The target is an ArnR1-like winged helix-turn-helix domain-containing protein from Thermocladium.

Target sequence: MRDSKKKRSRIEIIADILKYLDNNGCSRPTRMSTALNLSYDKLMDYVKELAAKGMIETNIEGICITSRGLQFLREYIRWSSFAKSFGIDI

Starting nanobody, numbered sequentially along the chain: QVQLQESGGGLVQAGGSLRLSCAASGRTSDLAAMGWFRQAPGKEREFVAAIDLINDITYDADSVKGRFAISRDNAKNTVYLQMNSLKPEDTAVYYCAAAVRLRGPYLPESYDYWGQGTQVTVSS

This is the structural model for those sequences.
Amino acid sequence: MRDSKKKRSRIEIIADILKYLDNNGCSRPTRMSTALNLSYDKLMDYVKELAAKGMIETNIEGICITSRGLQFLREYIRWSSFAKSFGIDI
Amino acid sequence: QVQLQESGGGLVQAGGSLRLSCAASGRTSDLAAMGWFRQAPGKEREFVAAIDLINDITYDADSVKGRFAISRDNAKNTVYLQMNSLKPEDTAVYYCAAAVRLRGPYLPESYDYWGQGTQVTVSS
Repeated sequence: MRDSKKKRSRIEIIADILKYLDNNGCSRPTRMSTALNLSYDKLMDYVKELAAKGMIETNIEGICITSRGLQFLREYIRWSSFAKSFGIDI
Repeated sequence: QVQLQESGGGLVQAGGSLRLSCAASGRTSDLAAMGWFRQAPGKEREFVAAIDLINDITYDADSVKGRFAISRDNAKNTVYLQMNSLKPEDTAVYYCAAAVRLRGPYLPESYDYWGQGTQVTVSS
């Protein structure tokens, strides 16, 4: 028997995408889809949004995190840790 | 080194349609994106639409959403801008652009190569 699993929030999914790219470098969406437990279509919706915001870029090597995306990720991690110290998940 | 050649501009009445084409030639194998910008007299160059050639993601400006559609022909290194329901405010020189790296699709500085432009004029 499995416990019910909480859905990730939108910001948690964005952070997971950015973490993946930070850890793995430029990556292809099919591999990312599997690793991040997202359908291909859902992943590509996020990719479109993040690229529009300048947090990722695309080149022939794949989808790559930018310095702006990395800055967002690091600030999110800091705020998530801070909020968690008050018992608030973000 | 990539060369871009626009075609399909012209004069059209409001409510009409045009299809712009942009053919890329030269060393095109590293291109990650192609797109369209426009510039009306006395205004700054403005983003219209772009396509991520690697992932087939399209982007369009809010001002043209639902009216314009970017597409491509894989066999010919060509992108198209289908422009429907044209308005007088769509009057501008339309420029094709291409990038080896697509960071911020709406930013002109993300694009490495530019065409010479094609005039689109929409009359009342």

All structures and outcomes here are computed, and none has been confirmed by experiment.

## Step 1: L102→H

Is L102→H, in the binder's CDR3, a predicted improvement over the starting sequence?

Result: No, it is about on par, and the parent sequence stays. Leucine and histidine both form a backbone-to-backbone hydrogen bond with target strand residue T58. That bond uses no side-chain atoms, which may explain the tolerance.

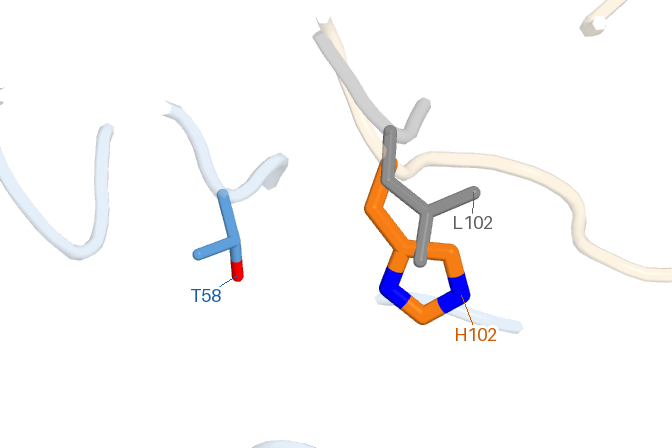
L102→H beside target T58, with the old side chain gray, the new one orange and target residues blue. Dashes in these pictures mark polar contacts in a single prediction; the description keeps to bonds found in a majority of the models.

## Step 2: P105→Q

What consequence would you predict for target engagement from P105→Q in CDR3?

Result: Probably much weaker engagement. Proline rests against target helix residue A52, whereas the glutamine variant cannot be placed reliably. Proline's ring may help hold the loop in shape.

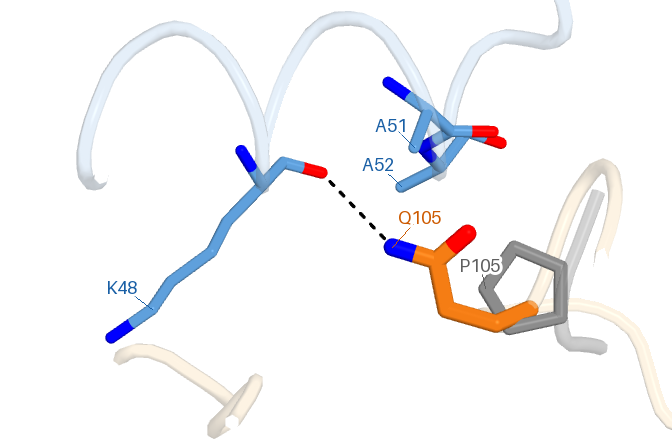
P105→Q near target K48, A51 and A52.

## Step 3: G104→F

What does G104→F in CDR3 do to the modelled strength of the complex?

Result: It strengthens it greatly, and this variant becomes the parent sequence. Glycine only grazes target A51. Phenylalanine makes a backbone-to-backbone hydrogen bond with A51 and lies against target K53, G54 and R68. The ring plausibly covers unused surface, including the hydrocarbon stems of lysine and arginine, outweighing the lost contact between binder N55 and target M44.

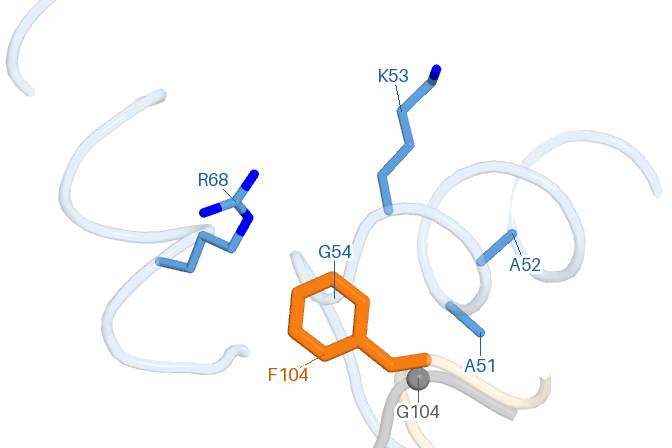
G104→F among target A51, A52, K53, G54 and R68.

## Step 4: L102→A

What happens to predicted affinity when L102→A is introduced?

Result: It falls sharply. Leucine's backbone bonds to target T58, but with alanine the binder's position becomes uncertain. Alanine could make the same bond, so the contacts do not explain the loss.

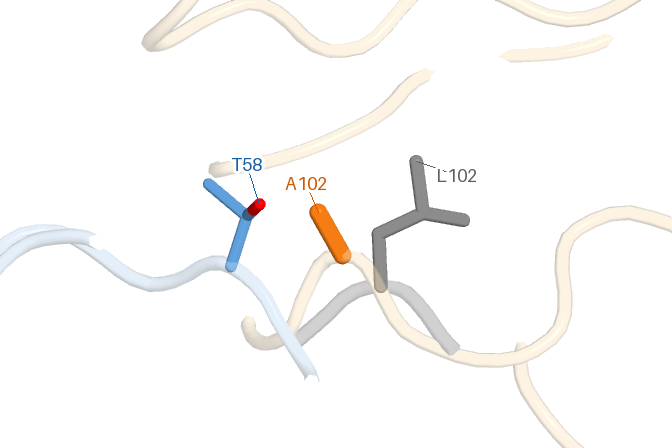
L102→A overlaid on the parent's pose, beside target T58.

## Step 5: D56→P

In which direction does D56→P, in CDR2, push predicted binding?

Result: Steeply downward. The aspartate has no lasting contact with the target, yet the proline variant finds no dependable binding mode. Proline's backbone restrictions may be awkward in this version of the loop.

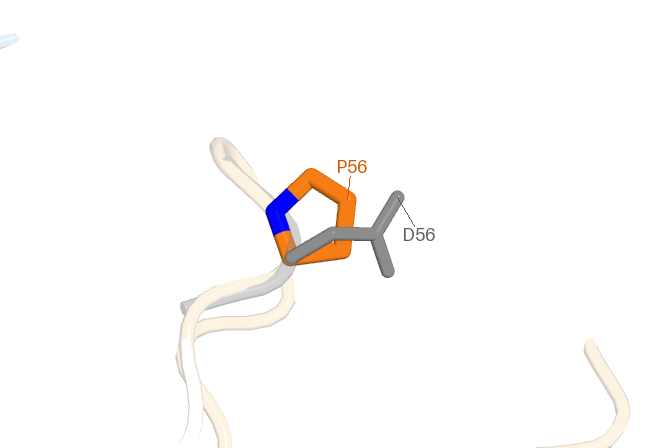
D56→P overlaid on the parent's pose, with no target residue close enough to draw.

## Step 6: Y59→I

Does Y59→I in CDR2 improve on the parent sequence's predicted binding?

Result: No, it is a large setback. Tyrosine leans on target helix residue K48, and with isoleucine the complex is poorly defined. A flat ring may cover lysine's long stem better than a short, branched side chain.

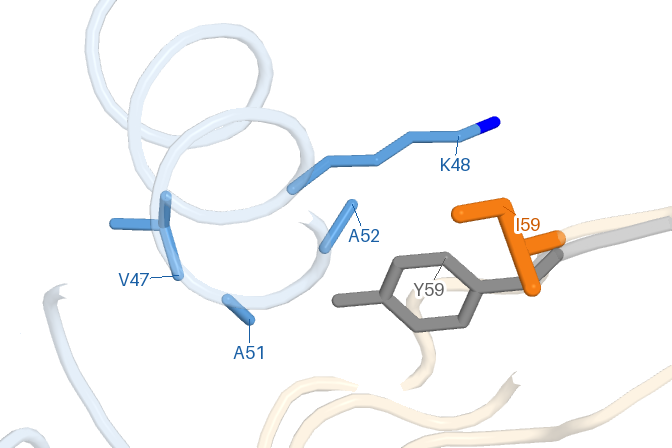
Y59→I overlaid on the parent's pose, near target V47, K48, A51 and A52.

## Step 7: Y59→Q/V100→Y/R103→H/F104→N

How would you expect Y59→Q/V100→Y/R103→H/F104→N to affect target engagement?

Result: Probably much weaker engagement, with no trustworthy placement. The edits remove the rings at binder positions 59 and 104 and the arginine that forms a salt bridge with target E57. They also enlarge V100, which skims target T58 and N59. No single edit can be blamed.

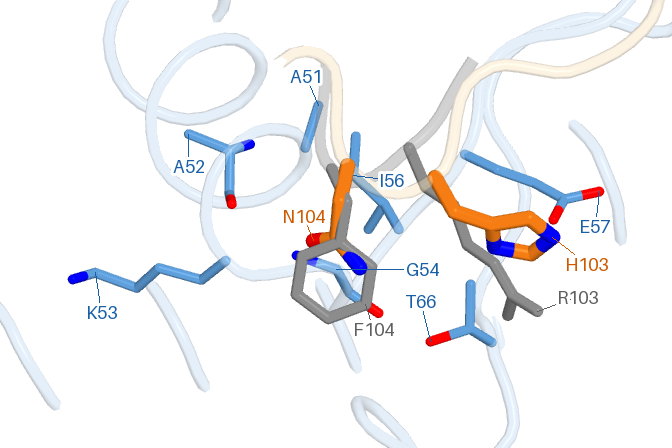
F104→N and R103→H overlaid on the parent's pose, near target A51, K53, G54, E57 and T66.

## Step 8: L102→F

What does L102→F do to the computed strength of the complex?

Result: It weakens it greatly. The parent's backbone bond to target T58 gives way to an unresolved interface. A bulky ring may be hard to fit here, though size alone cannot explain why alanine also fares badly.

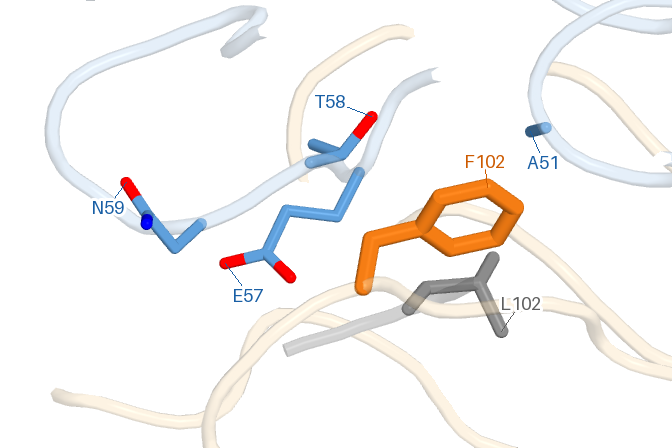
L102→F overlaid on the parent's pose, near target A51, E57, T58 and N59.

## Step 9: S29→P

What happens to expected affinity with S29→P in CDR1?

Result: It drops a long way. Serine only brushes target loop residue I60, and the proline variant has no convincing orientation. So faint a contact explains little, but proline might distort CDR1.

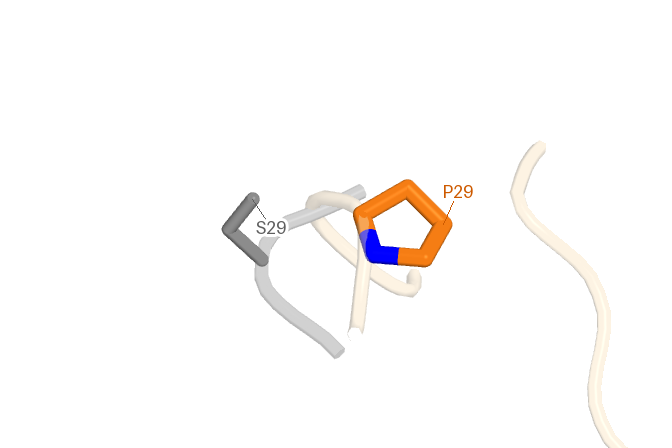
S29→P, with no target residue close enough to draw.

## Step 10: I57→A/V100→N/F104→G/P105→G

Which way does I57→A/V100→N/F104→G/P105→G move predicted binding?

Result: Far downward, leaving the arrangement in doubt. The binder gives up I57's cover of target V47 and K48, F104's broad contact, and P105's contact with target A52, while V100 turns polar. Lost surface and a floppier CDR3 could both contribute.

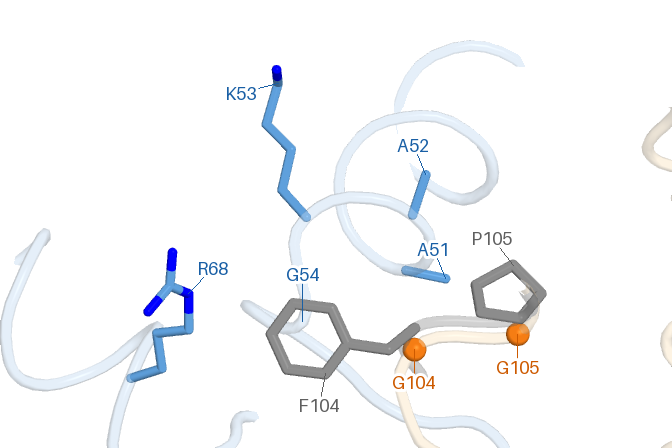
F104→G and P105→G overlaid on the parent's pose, near target A51, A52, K53, G54 and R68.

## Step 11: Y59→R

Is the Y59→R variant predicted to bind better than the parent sequence?

Result: No, much worse, and it cannot be positioned with confidence. Arginine replaces the ring against target K48 with a positive charge that could repel the lysine. Since isoleucine also does poorly, losing the ring may be the shared problem.

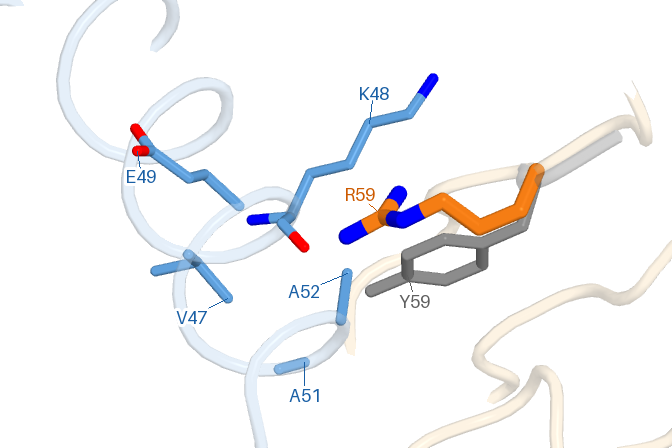
Y59→R overlaid on the parent's pose, near target V47, K48, E49, A51 and A52.

## Step 12: I54→Q

What would you predict for target engagement after I54→Q in CDR2?

Result: Probably far weaker engagement. Isoleucine sits against target T58 and I60, while glutamine yields no settled complex. A flexible polar side chain may be a poor match for their nonpolar surfaces.

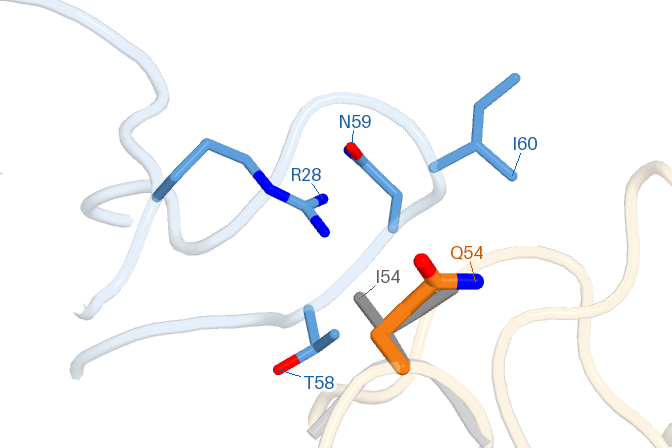
I54→Q overlaid on the parent's pose, near target R28, T58, N59 and I60.

## Step 13: R103→K

How does R103→K in CDR3 change the modelled strength of the complex?

Result: It weakens it considerably. Lysine still touches target E57 and also meets target G54 and T66, but arginine's salt bridge to E57 is gone. Positive charge alone seems insufficient, and arginine's reach and forked tip probably matter.

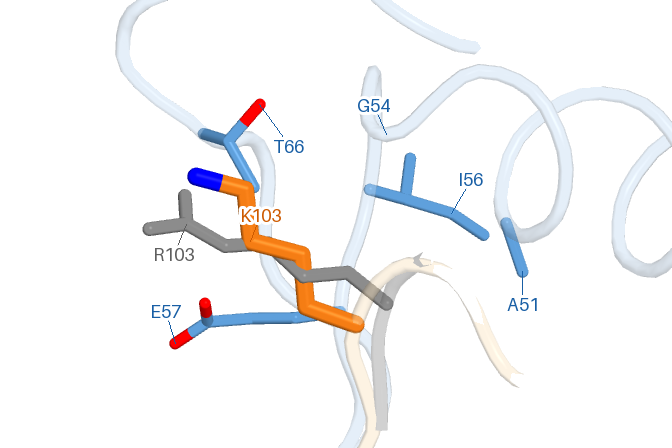
R103→K among target A51, G54, I56, E57 and T66.

## Step 14: L102→Y

What happens to predicted affinity when the binder takes L102→Y?

Result: It falls steeply. As with phenylalanine, no reliable interface forms to support the backbone bond to target T58. Both large aromatic side chains appear unsuitable in this parent sequence.

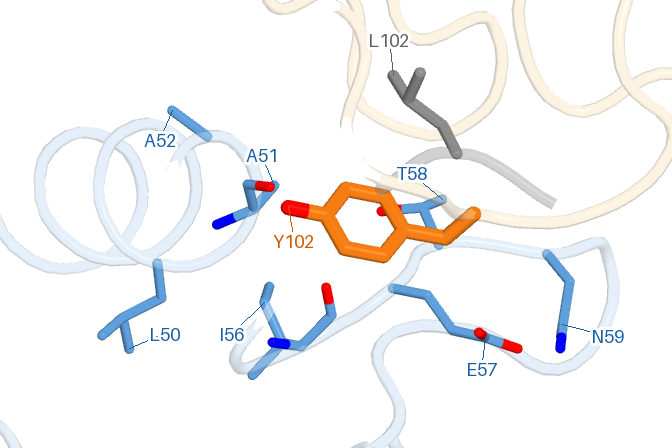
L102→Y overlaid on the parent's pose, near target A51, E57, T58 and N59.

## Step 15: A32→Q

In which direction does A32→Q in CDR1 push computed binding?

Result: Sharply downward. Alanine nestles against target loop residue N59, whereas the glutamine variant's placement is unclear. There may be too little room for a longer side chain.

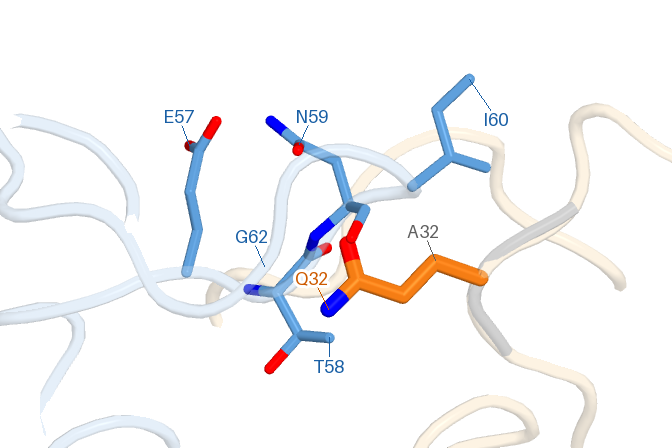
A32→Q overlaid on the parent's pose, near target T58, N59 and I60.

## Step 16: Y106→Q

Is Y106→Q in CDR3 a predicted improvement over the parent sequence?

Result: Yes, and it becomes the new parent sequence. Tyrosine both presses on target A52 and hydrogen-bonds to its backbone, while glutamine keeps only the bond. The ring appears dispensable, though the contacts do not show why removing it helps.

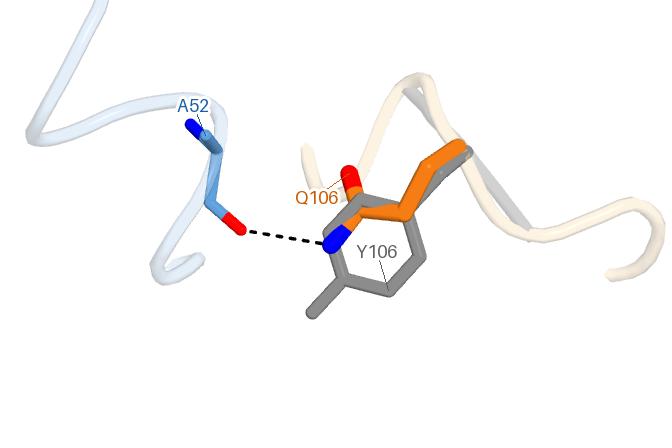
Y106→Q beside target A52.

## Step 17: I54→L/L102→Q/R103→K/F104→I

What do you expect I54→L/L102→Q/R103→K/F104→I to do to target engagement?

Result: Probably much weaker engagement, with no clear binding mode. The edits alter binder residues that meet target I60, T58, E57 and the patch around K53. R103→K is harmful alone in the previous parent, but its share here cannot be separated.

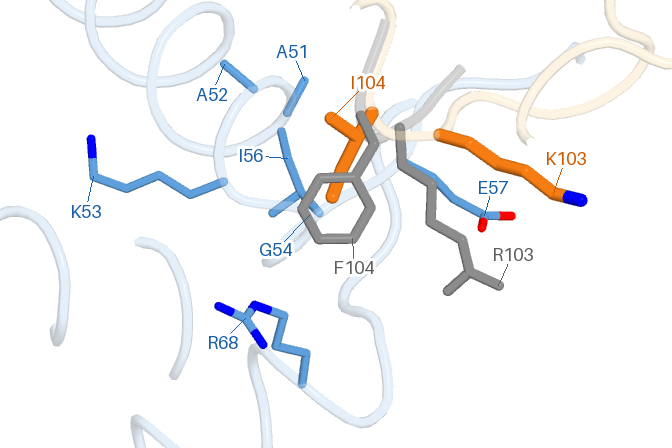
F104→I and R103→K overlaid on the parent's pose, near target A51, K53, G54, E57 and R68.

## Step 18: D52→L/N55→V/D56→P/L102→A

What does D52→L/N55→V/D56→P/L102→A do to the predicted strength of the complex?

Result: It strengthens it, and all four edits carry forward. Binder V55 settles against target M44 and I63, which asparagine only skirted, and P56 gains contact with target Y40. A102 keeps the backbone bond to target T58 and also rests against it, while L52 gives up aspartate's hydrogen bond to that residue.

Elsewhere, binder D30 takes over from I54 against target I60, Y59 gains a hydrogen bond to the backbone of target K48, and P105 eases away from target A52.

A more hydrophobic CDR2 plausibly suits the patch around target M44, but no edit earns the credit alone. D56→P and L102→A each fare badly by themselves in an earlier parent, so their effects appear to depend on the surrounding sequence.

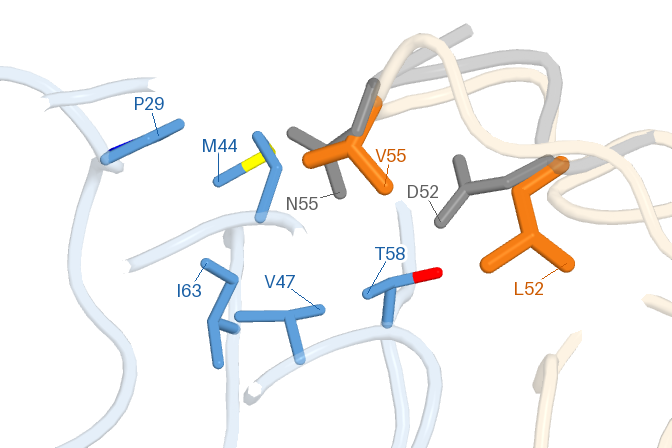
N55→V and D52→L near target P29, M44, V47, T58 and I63.

## Step 19: I54→H/Y59→V/P105→V/Q106→M

What happens to modelled affinity with I54→H/Y59→V/P105→V/Q106→M?

Result: It falls greatly, so the parent sequence stays. Binder V59 still touches target K48 but loses the hydrogen bond to its backbone. M106 loses the bond to target A52, and V105 makes no lasting contact. H54 keeps target N59 and adds I60, which binder D30 leaves. Binder V55 shifts from target M44 to T58, and P56 picks up M44. The lost hydrogen bonds are a plausible cause, though none is tested separately.

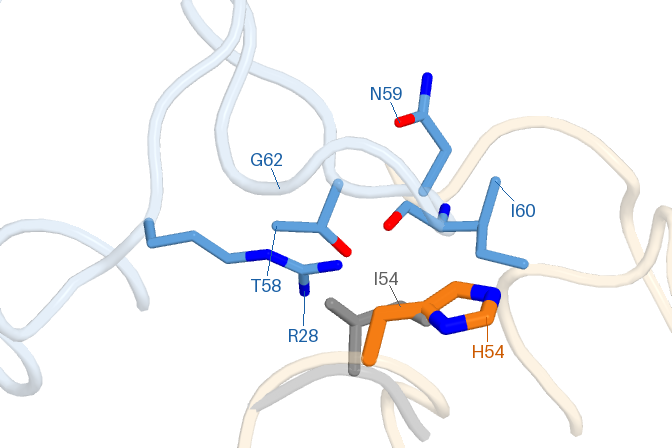
I54→H near target R28, T58, N59, I60 and G62.

## What the predictions favor

The best design comes from step 18 and carries D52→L/N55→V/D56→P/L102→A/G104→F/Y106→Q. It has a confidently modelled interface and is predicted to bind far better than the start.

Final sequence: QVQLQESGGGLVQAGGSLRLSCAASGRTSDLAAMGWFRQAPGKEREFVAAILLIVPITYDADSVKGRFAISRDNAKNTVYLQMNSLKPEDTAVYYCAAAVRARFPQLPESYDYWGQGTQVTVSS

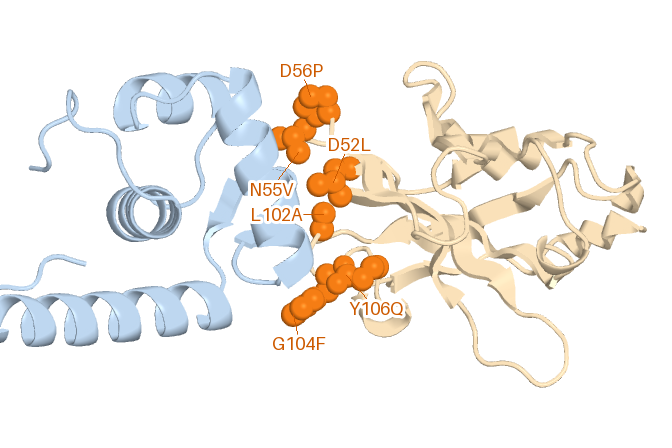
The final complex, with the target pale blue, the binder pale orange and side chains that differ from the start as orange spheres.

In CDR3, the predictions favor phenylalanine at 104 against target K53, G54 and R68, and arginine at 103 for the salt bridge with target E57. Binder positions 102 and 104 make backbone bonds to target T58 and A51, while glutamine at 106 bonds to the backbone of target A52.

In CDR2, they favor tyrosine at 59 against target K48 and isoleucine at 54 beside the target's N59–I60 loop. Nonpolar V55, P56 and I57 cover the target's Y40, M44, V47 and I63, although their individual contributions are untested.

The models argue against lysine at binder position 103, large aromatics at 102, isoleucine or arginine at 59, glutamine at 32, 54 or 105, and proline at 29. Proline at 56 and alanine at 102 are favored only within the combination that also brings L52 and V55, so avoid transferring either alone.